Side-chain replacements in a minibinder against a DUF4296 protein

The starting design was a helical minibinder of 73 residues, modelled against a DUF4296 domain-containing protein from Cytophagales. All structures and outcomes described here were computed, and none reflects a measured affinity.

Target sequence: MKKTIFFFVFVIGVISCGDDKAPPYLLSEDEMVGVMVDIHMAEGMASSLPVSYDSSKKLYPLFESRVFEKHQVTDTTYTKSLEFYLRDTEKMKELYGRVIDSLNVKEKIGQEED

Starting design: SEREKVEQVYEGLTAIVEDFAENVRDLEARLAAAEGAGAPEAEIRGIAANLRINRLLHHRMSQFKQQVLRRLQ

Co-folded model of the target and the binder:
């Protein structure tokens, strides 16, 4: 019986180095949706500029950086949060549904303000 | 393990990319049907906007999926 306890403790020590606890850098679901919406808007703006495709590709990181500044997040925090949520496919699909819904609302408001 | 986490990210990206690919196919069919039926311009613009959104998301997630795949090799 003591040998079984020793083996169990050793196994726990090996597997605990990669636990799934929410990391301290994790953006909340609401924050994640907000950043994702603004990232999409920034890419749409860059693609709509009257510039070459090569110039548009160079501008996108600048617009993206402004999105990160607005939300007070880093690129690394956003990317790591995205990777965390992607490990739960059903949650990630929910977040993307909220992103698409928000983009549709923004487009409708923009049309009404014309 | 760290590798298992990366594998889970890749599996999630695979599912999300397929969802966007399916949405693109559906919206392409809906756009063609609306244009063929002479639907109002506002309806056509709405479908086209959704199609652009889904094409962009499909492309971005596909590129990210390839980057994650390289981490597994």

The binder rested two helices against a mostly helical surface. Along its first helix, K5 and Q8 met target R87, V9 and L13 lay against target L86, I16 and F20 reached target Y96, and D19 paired with target K93. Along the second, I53, L56, L57, M61 and F64 formed a nonpolar strip across target L103, H40, I100, Y96 and L86, while R60 and R71 made salt bridges with target E43 and E83, respectively.

The first trial, V6L, was predicted to strengthen binding and was kept. Neither side chain at this first-helix position touched the target consistently. Leucine favors helices more than valine does, so the benefit may have been indirect. Elsewhere, binder K5 now reached target D19, and binder A49 met target E107.

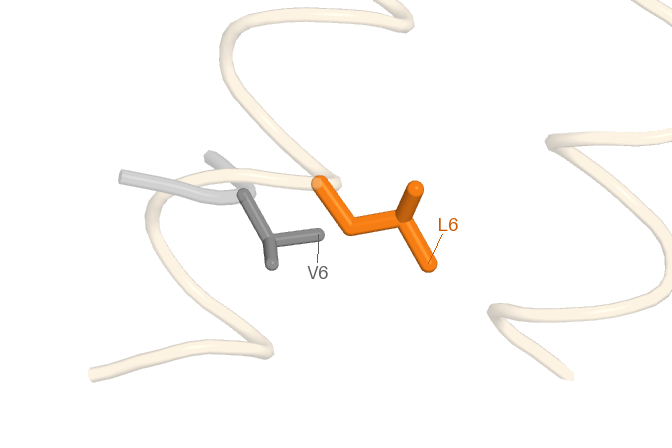
V6L, with the old side chain gray and the new one orange; target residues, blue in other close-ups, are too distant to be drawn. Here and below, any dashes link polar atoms that lie close in one sampled model; the discussion ignores those that don't recur across predictions.

With K5E, predicted binding was essentially unchanged, and lysine stayed. Glutamate turned a like-charge encounter with target R87 into a salt bridge but gave up contact with target D19. The bridge from binder D19 to target K93 also disappeared, so gains and losses may have cancelled.

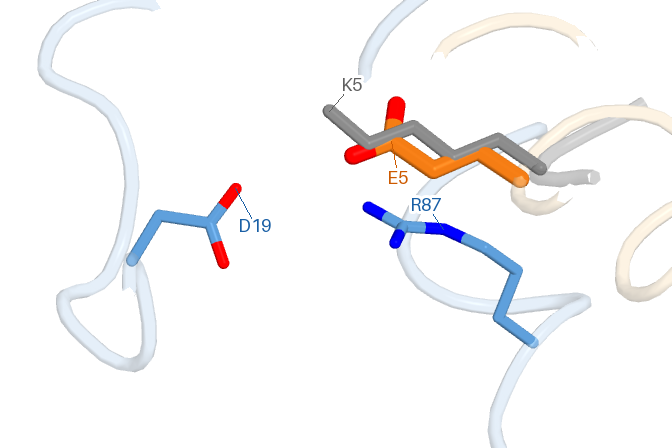
K5E with target D19 and R87.

V9G + L13R scored far below the best design so far, and no reliable bound arrangement emerged. Both original first-helix residues had covered target L86. Glycine removes packing surface and loosens a helix, while arginine brings bulk and charge to a nonpolar contact, so either could have been responsible.

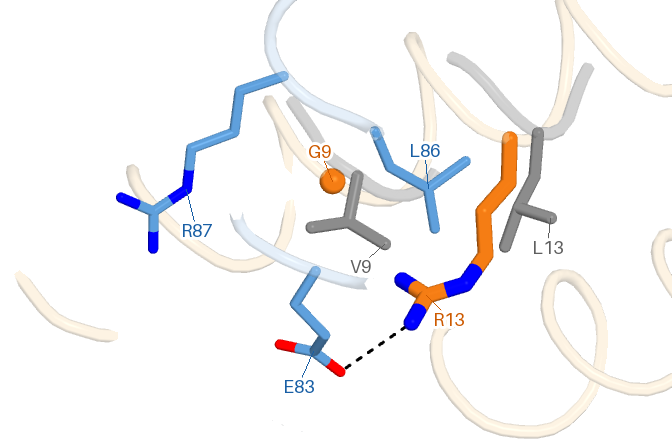
V9G + L13R with target E83, L86 and R87.

D19M came out ahead in the prediction and was carried forward. The binder's aspartate had made a salt bridge with target K93 and a hydrogen bond to target Y96. Methionine simply lay against K93, perhaps suiting the lysine's hydrocarbon stem. On the second helix, L57 and M61 gained contact with target Y96, and L56 with target E43.

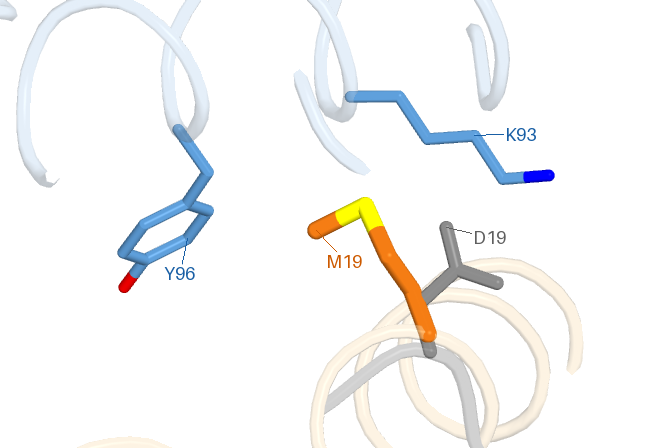
D19M with target K93 and Y96.

N54S + F64L was predicted to weaken binding greatly. On the second helix, position 54 only grazed the target before and after, whereas F64 had sat against target L82 and L86. The binder adopted a different placement, with L64 against target V11. Loss of the aromatic ring is a plausible cause, although neither replacement was tried alone.

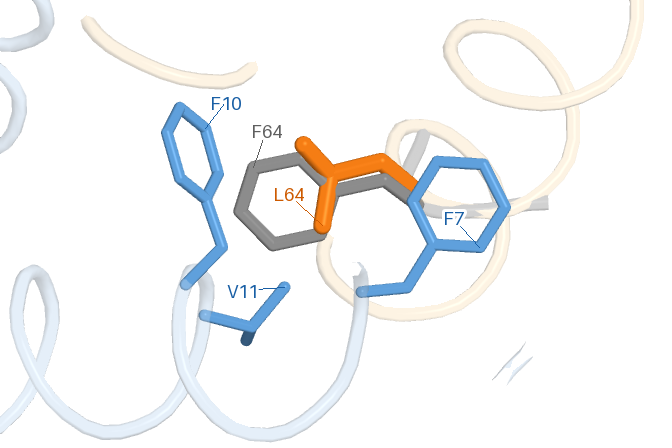
F64L with target F7, F10 and V11, the earlier binder superimposed on the new placement.

Predicted binding was sharply reduced by N50T. This second-helix asparagine had hydrogen-bonded to target N104, but threonine merely brushed target E107, and binder F20 lost contact with target I100. The shorter, branched side chain probably could not reproduce the reach of the amide.

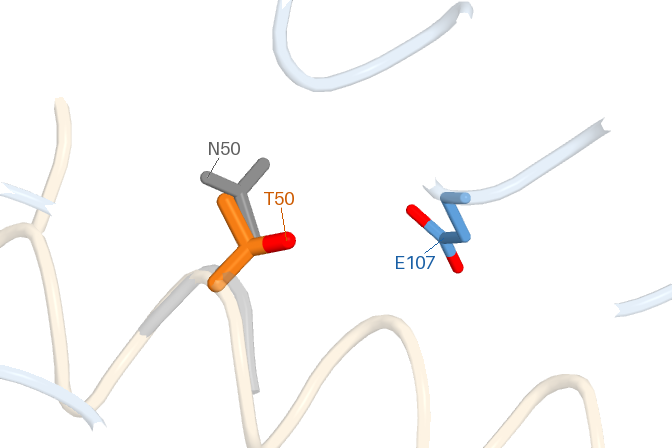
N50T with target E107, the earlier binder superimposed on the new placement.

L13I + R52H came out far behind in the prediction. Isoleucine preserved the contact with target L86, but histidine, on the second helix, lost the arginine's salt bridge to target E107. The binder shifted, bringing its M19 onto target Y96 and taking L57 and M61 off that ring. This trial could not separate the two replacements.

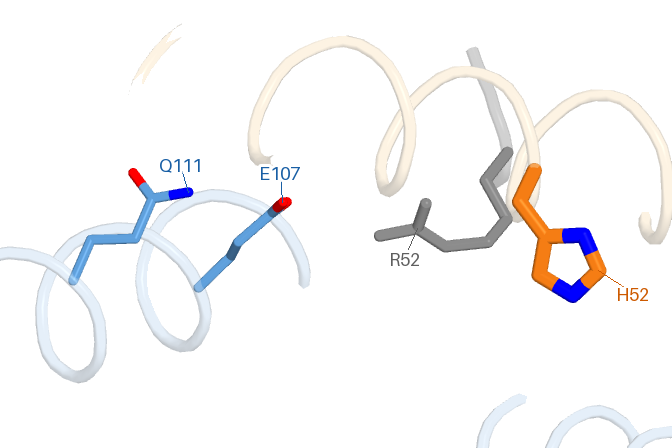
R52H with target E107 and Q111.

L13F was predicted to diminish binding severely. Leucine had fitted against target L86, and with phenylalanine the binder could not be placed with confidence. Since both residues are nonpolar, the likely difficulty was the size or shape of the ring.

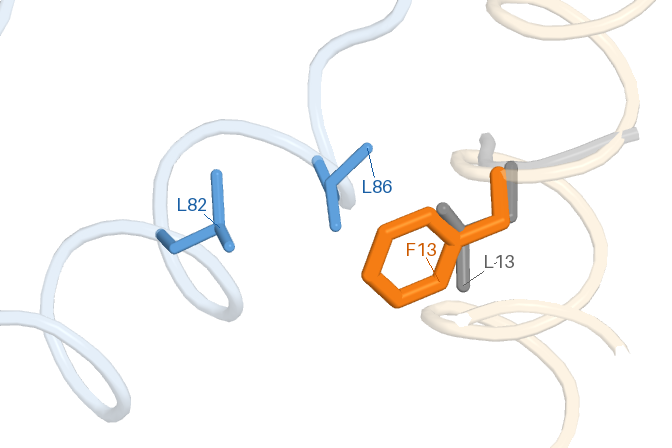
L13F with target L82 and L86, the variant superimposed on the earlier placement.

L57N scored far below the best design so far. Leucine had sat among target H40, Y96 and I100, while asparagine kept only H40, to which it hydrogen-bonded. The binder moved, making new contacts elsewhere but losing the Q8 hydrogen bond and V9 packing at target R87. A polar amide seems poorly suited to this largely nonpolar patch.

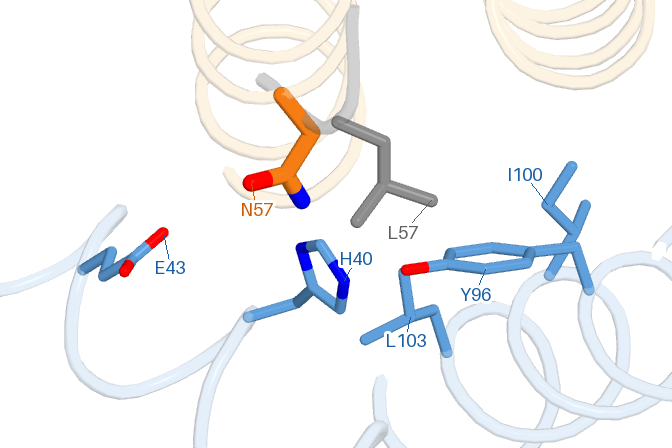
L57N with target H40, E43, Y96, I100 and L103.

For V9A + R60P, predicted binding was reduced. Alanine still touched target E83 but no longer reached L86 or R87. Proline gave up the arginine's salt bridges with target E43 and E64 and, lacking a backbone amide hydrogen, may have strained the second helix. Either replacement could have contributed.

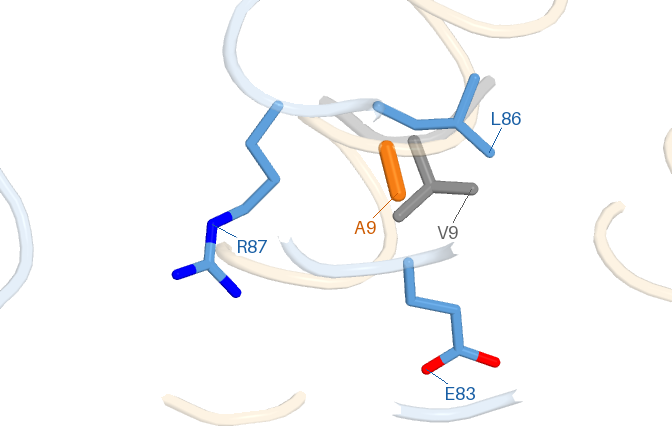
V9A with target E83, L86 and R87.

On its own, R52H was predicted to weaken binding greatly. The salt bridge to target E107 again vanished, and histidine found no lasting partner. This replacement was therefore sufficient for a large loss, which leaves the effect of its earlier companion, L13I, unknown.

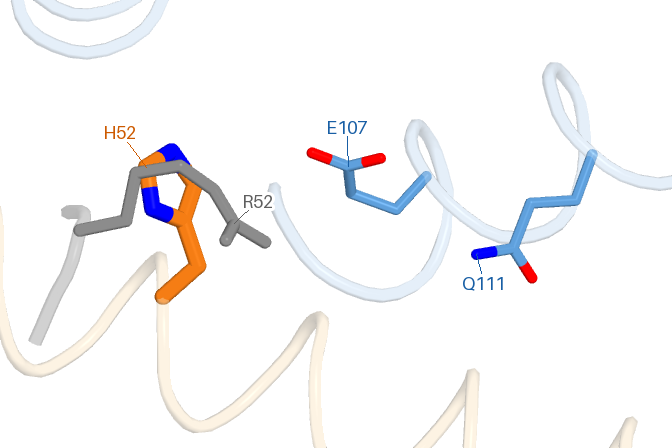
R52H as a single replacement, with target E107 and Q111.

L13A + R60S was predicted to boost binding, and both joined V6L and D19M in the best design so far. Alanine only skimmed target L86, while serine exchanged the salt bridges to target E43 and E64 for a hydrogen bond to E43. Binder M61 now reached target L86, and binder L56 met target G44. Smaller side chains may have let their neighbors settle closer, though neither replacement can be credited alone.

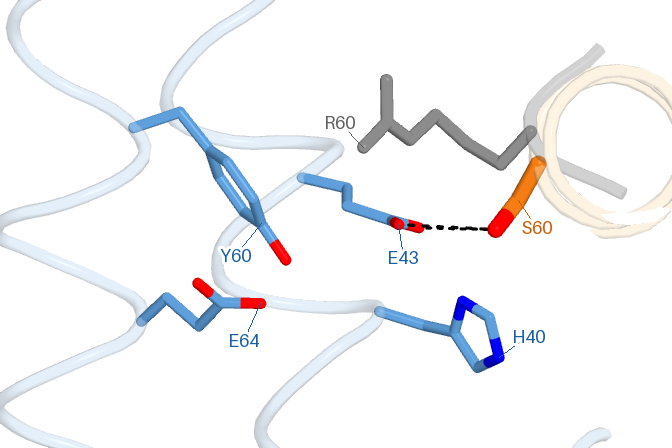
R60S with target H40, E43, Y60 and E64.

I53H left predicted binding about the same and was not kept. Isoleucine had rested on target L103 and N104; histidine retained L103 and hydrogen-bonded to target H40 and E107. However, the binder shifted, separating its N50 from target N104 and its L56 from target G44, which may have offset the new bonds.

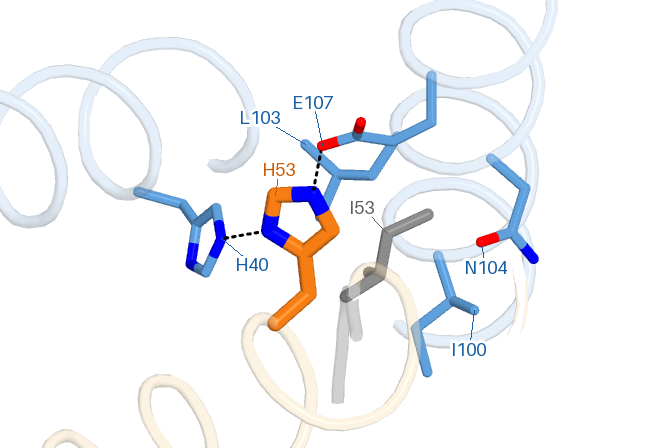
I53H with target H40, I100, L103, N104 and E107.

M19V scored level with the best design so far, so methionine remained. Both side chains lay against target K93, suggesting that a smaller nonpolar group could serve this contact equally well.

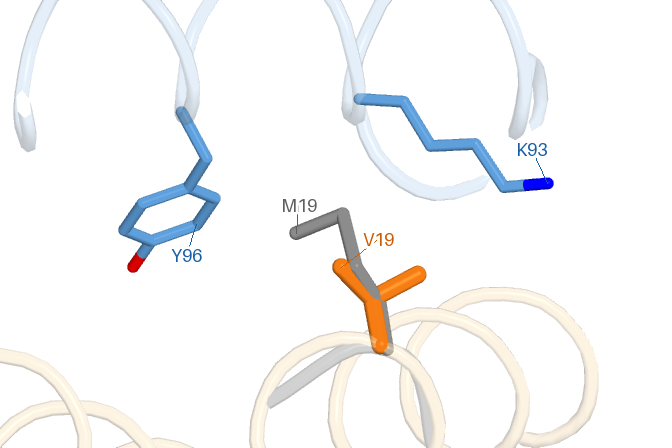
M19V with target K93 and Y96.

With K5E + G12L, predicted binding was greatly reduced, and the model gave no dependable placement. Binder K5 had formed a salt bridge with target D19, and G12, on the same helix, had lain just within reach of target L86 and T89. Because K5E had been neutral in an earlier design, crowding by leucine is the likelier explanation, although G12L was never isolated.

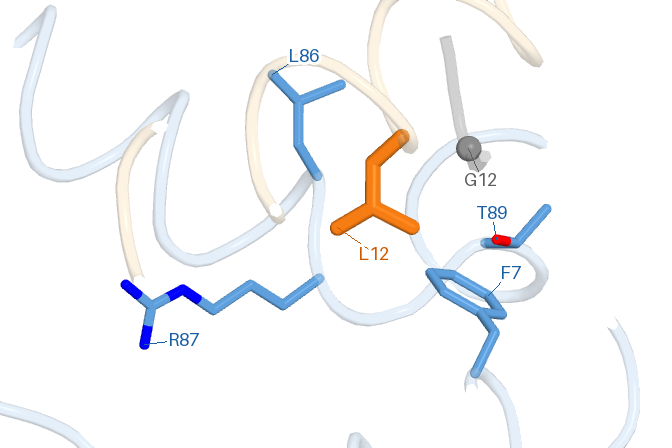
G12L with target F7, L86, R87 and T89.

A15L made no appreciable difference to predicted binding and was set aside. Leucine turned a glancing first-helix contact with target T89 into fuller packing, but binder K5 also came near the like charge of target R87. The added contact brought no evident net benefit.

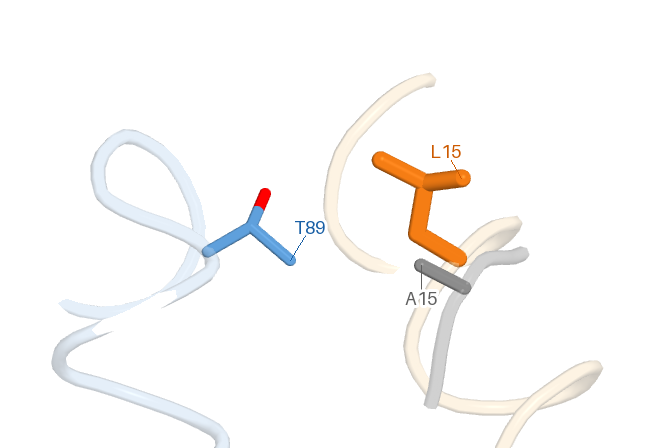
A15L with target T89.

E4D + L57A came out about even in the prediction, and neither was retained. Position 4, on the first helix, had no persistent target contact in either form. Alanine at 57 only grazed target H40, Y96 and I100, but binder I53 gained target I100 and binder A13 closed on target L86, possibly compensating. Set beside L57N, this suggests that added polarity mattered more at 57 than lost bulk.

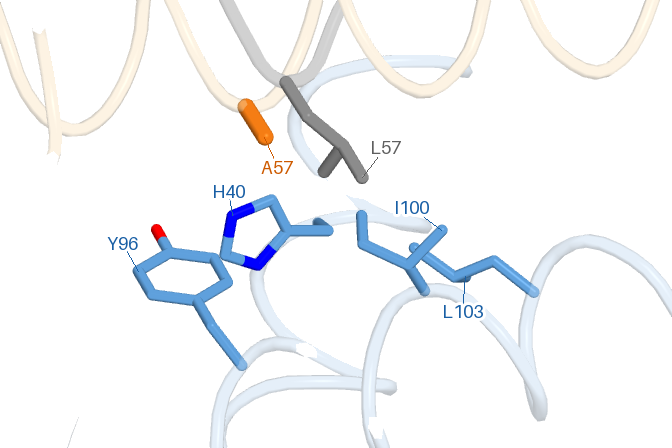
L57A with target H40, Y96, I100 and L103.

F20Y was predicted to diminish binding steeply. The first-helix ring still lay against target Y96 and I100, although binder L57 lost its contact with Y96. The contacts explain little of so large a loss; the added hydroxyl may have been costly to bury.

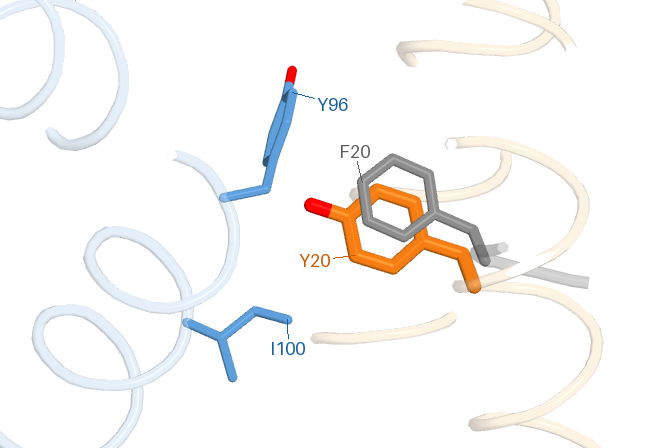
F20Y with target Y96 and I100.

After R52E, predicted binding was effectively unchanged, and arginine stayed. Glutamate lost the salt bridge to target E107 and made no stable contact in its place. Histidine had done the same at great cost, so the missing bridge cannot by itself explain R52H, and the contacts leave the difference unresolved.

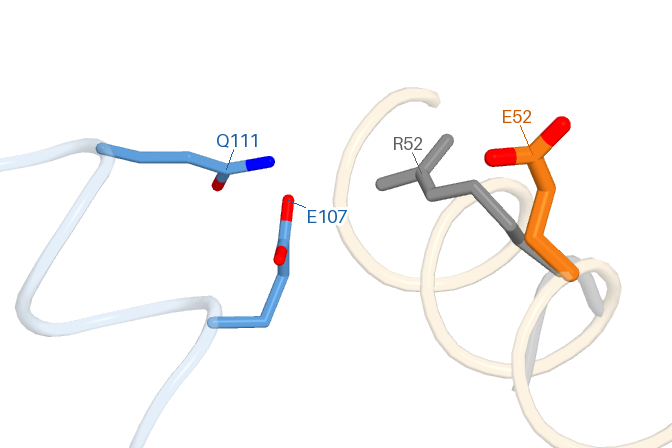
R52E with target E107 and Q111.

The best design overall carried V6L + L13A + D19M + R60S and scored far above the start, with a confidently predicted interface.

Final design: SEREKLEQVYEGATAIVEMFAENVRDLEARLAAAEGAGAPEAEIRGIAANLRINRLLHHSMSQFKQQVLRRLQ

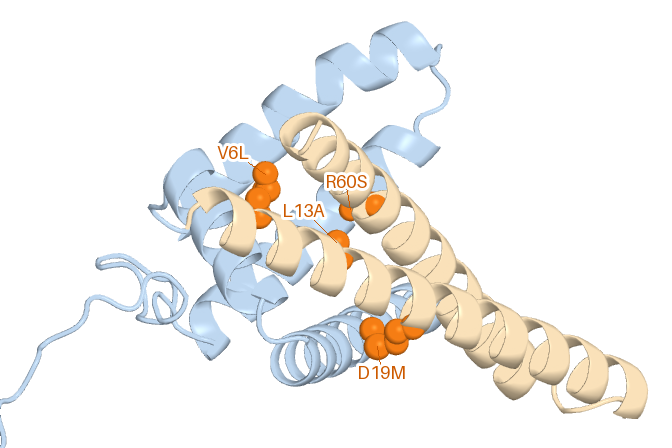
The final complex, with the target pale blue, the binder pale orange and the side chains that differ from the start as orange spheres.

Against this target, the predictions favor a nonpolar binder face over target L82, L86, Y96, I100 and L103, supplied by V9, I16 and F20 on the first helix and I53, L57, M61 and F64 on the second. They prefer methionine or valine at binder position 19, beside target K93, and leucine over valine at position 6. Small side chains at 13 and 60 were favored as a pair, even at the expense of salt bridges.

Among the polar contacts, the predictions most clearly support binder N50 opposite target N104. Binder Q8 and R71 also paired with target R87 and E83, but were never varied. Position 52 accepted either arginine or glutamate, and position 57 tolerated alanine. The predictions argue against phenylalanine at 13, tyrosine at 20, threonine at 50, histidine at 52 and asparagine at 57. Less certainly, because the evidence came from paired replacements, they favor keeping binder V9, G12 and F64 and avoiding proline at 60.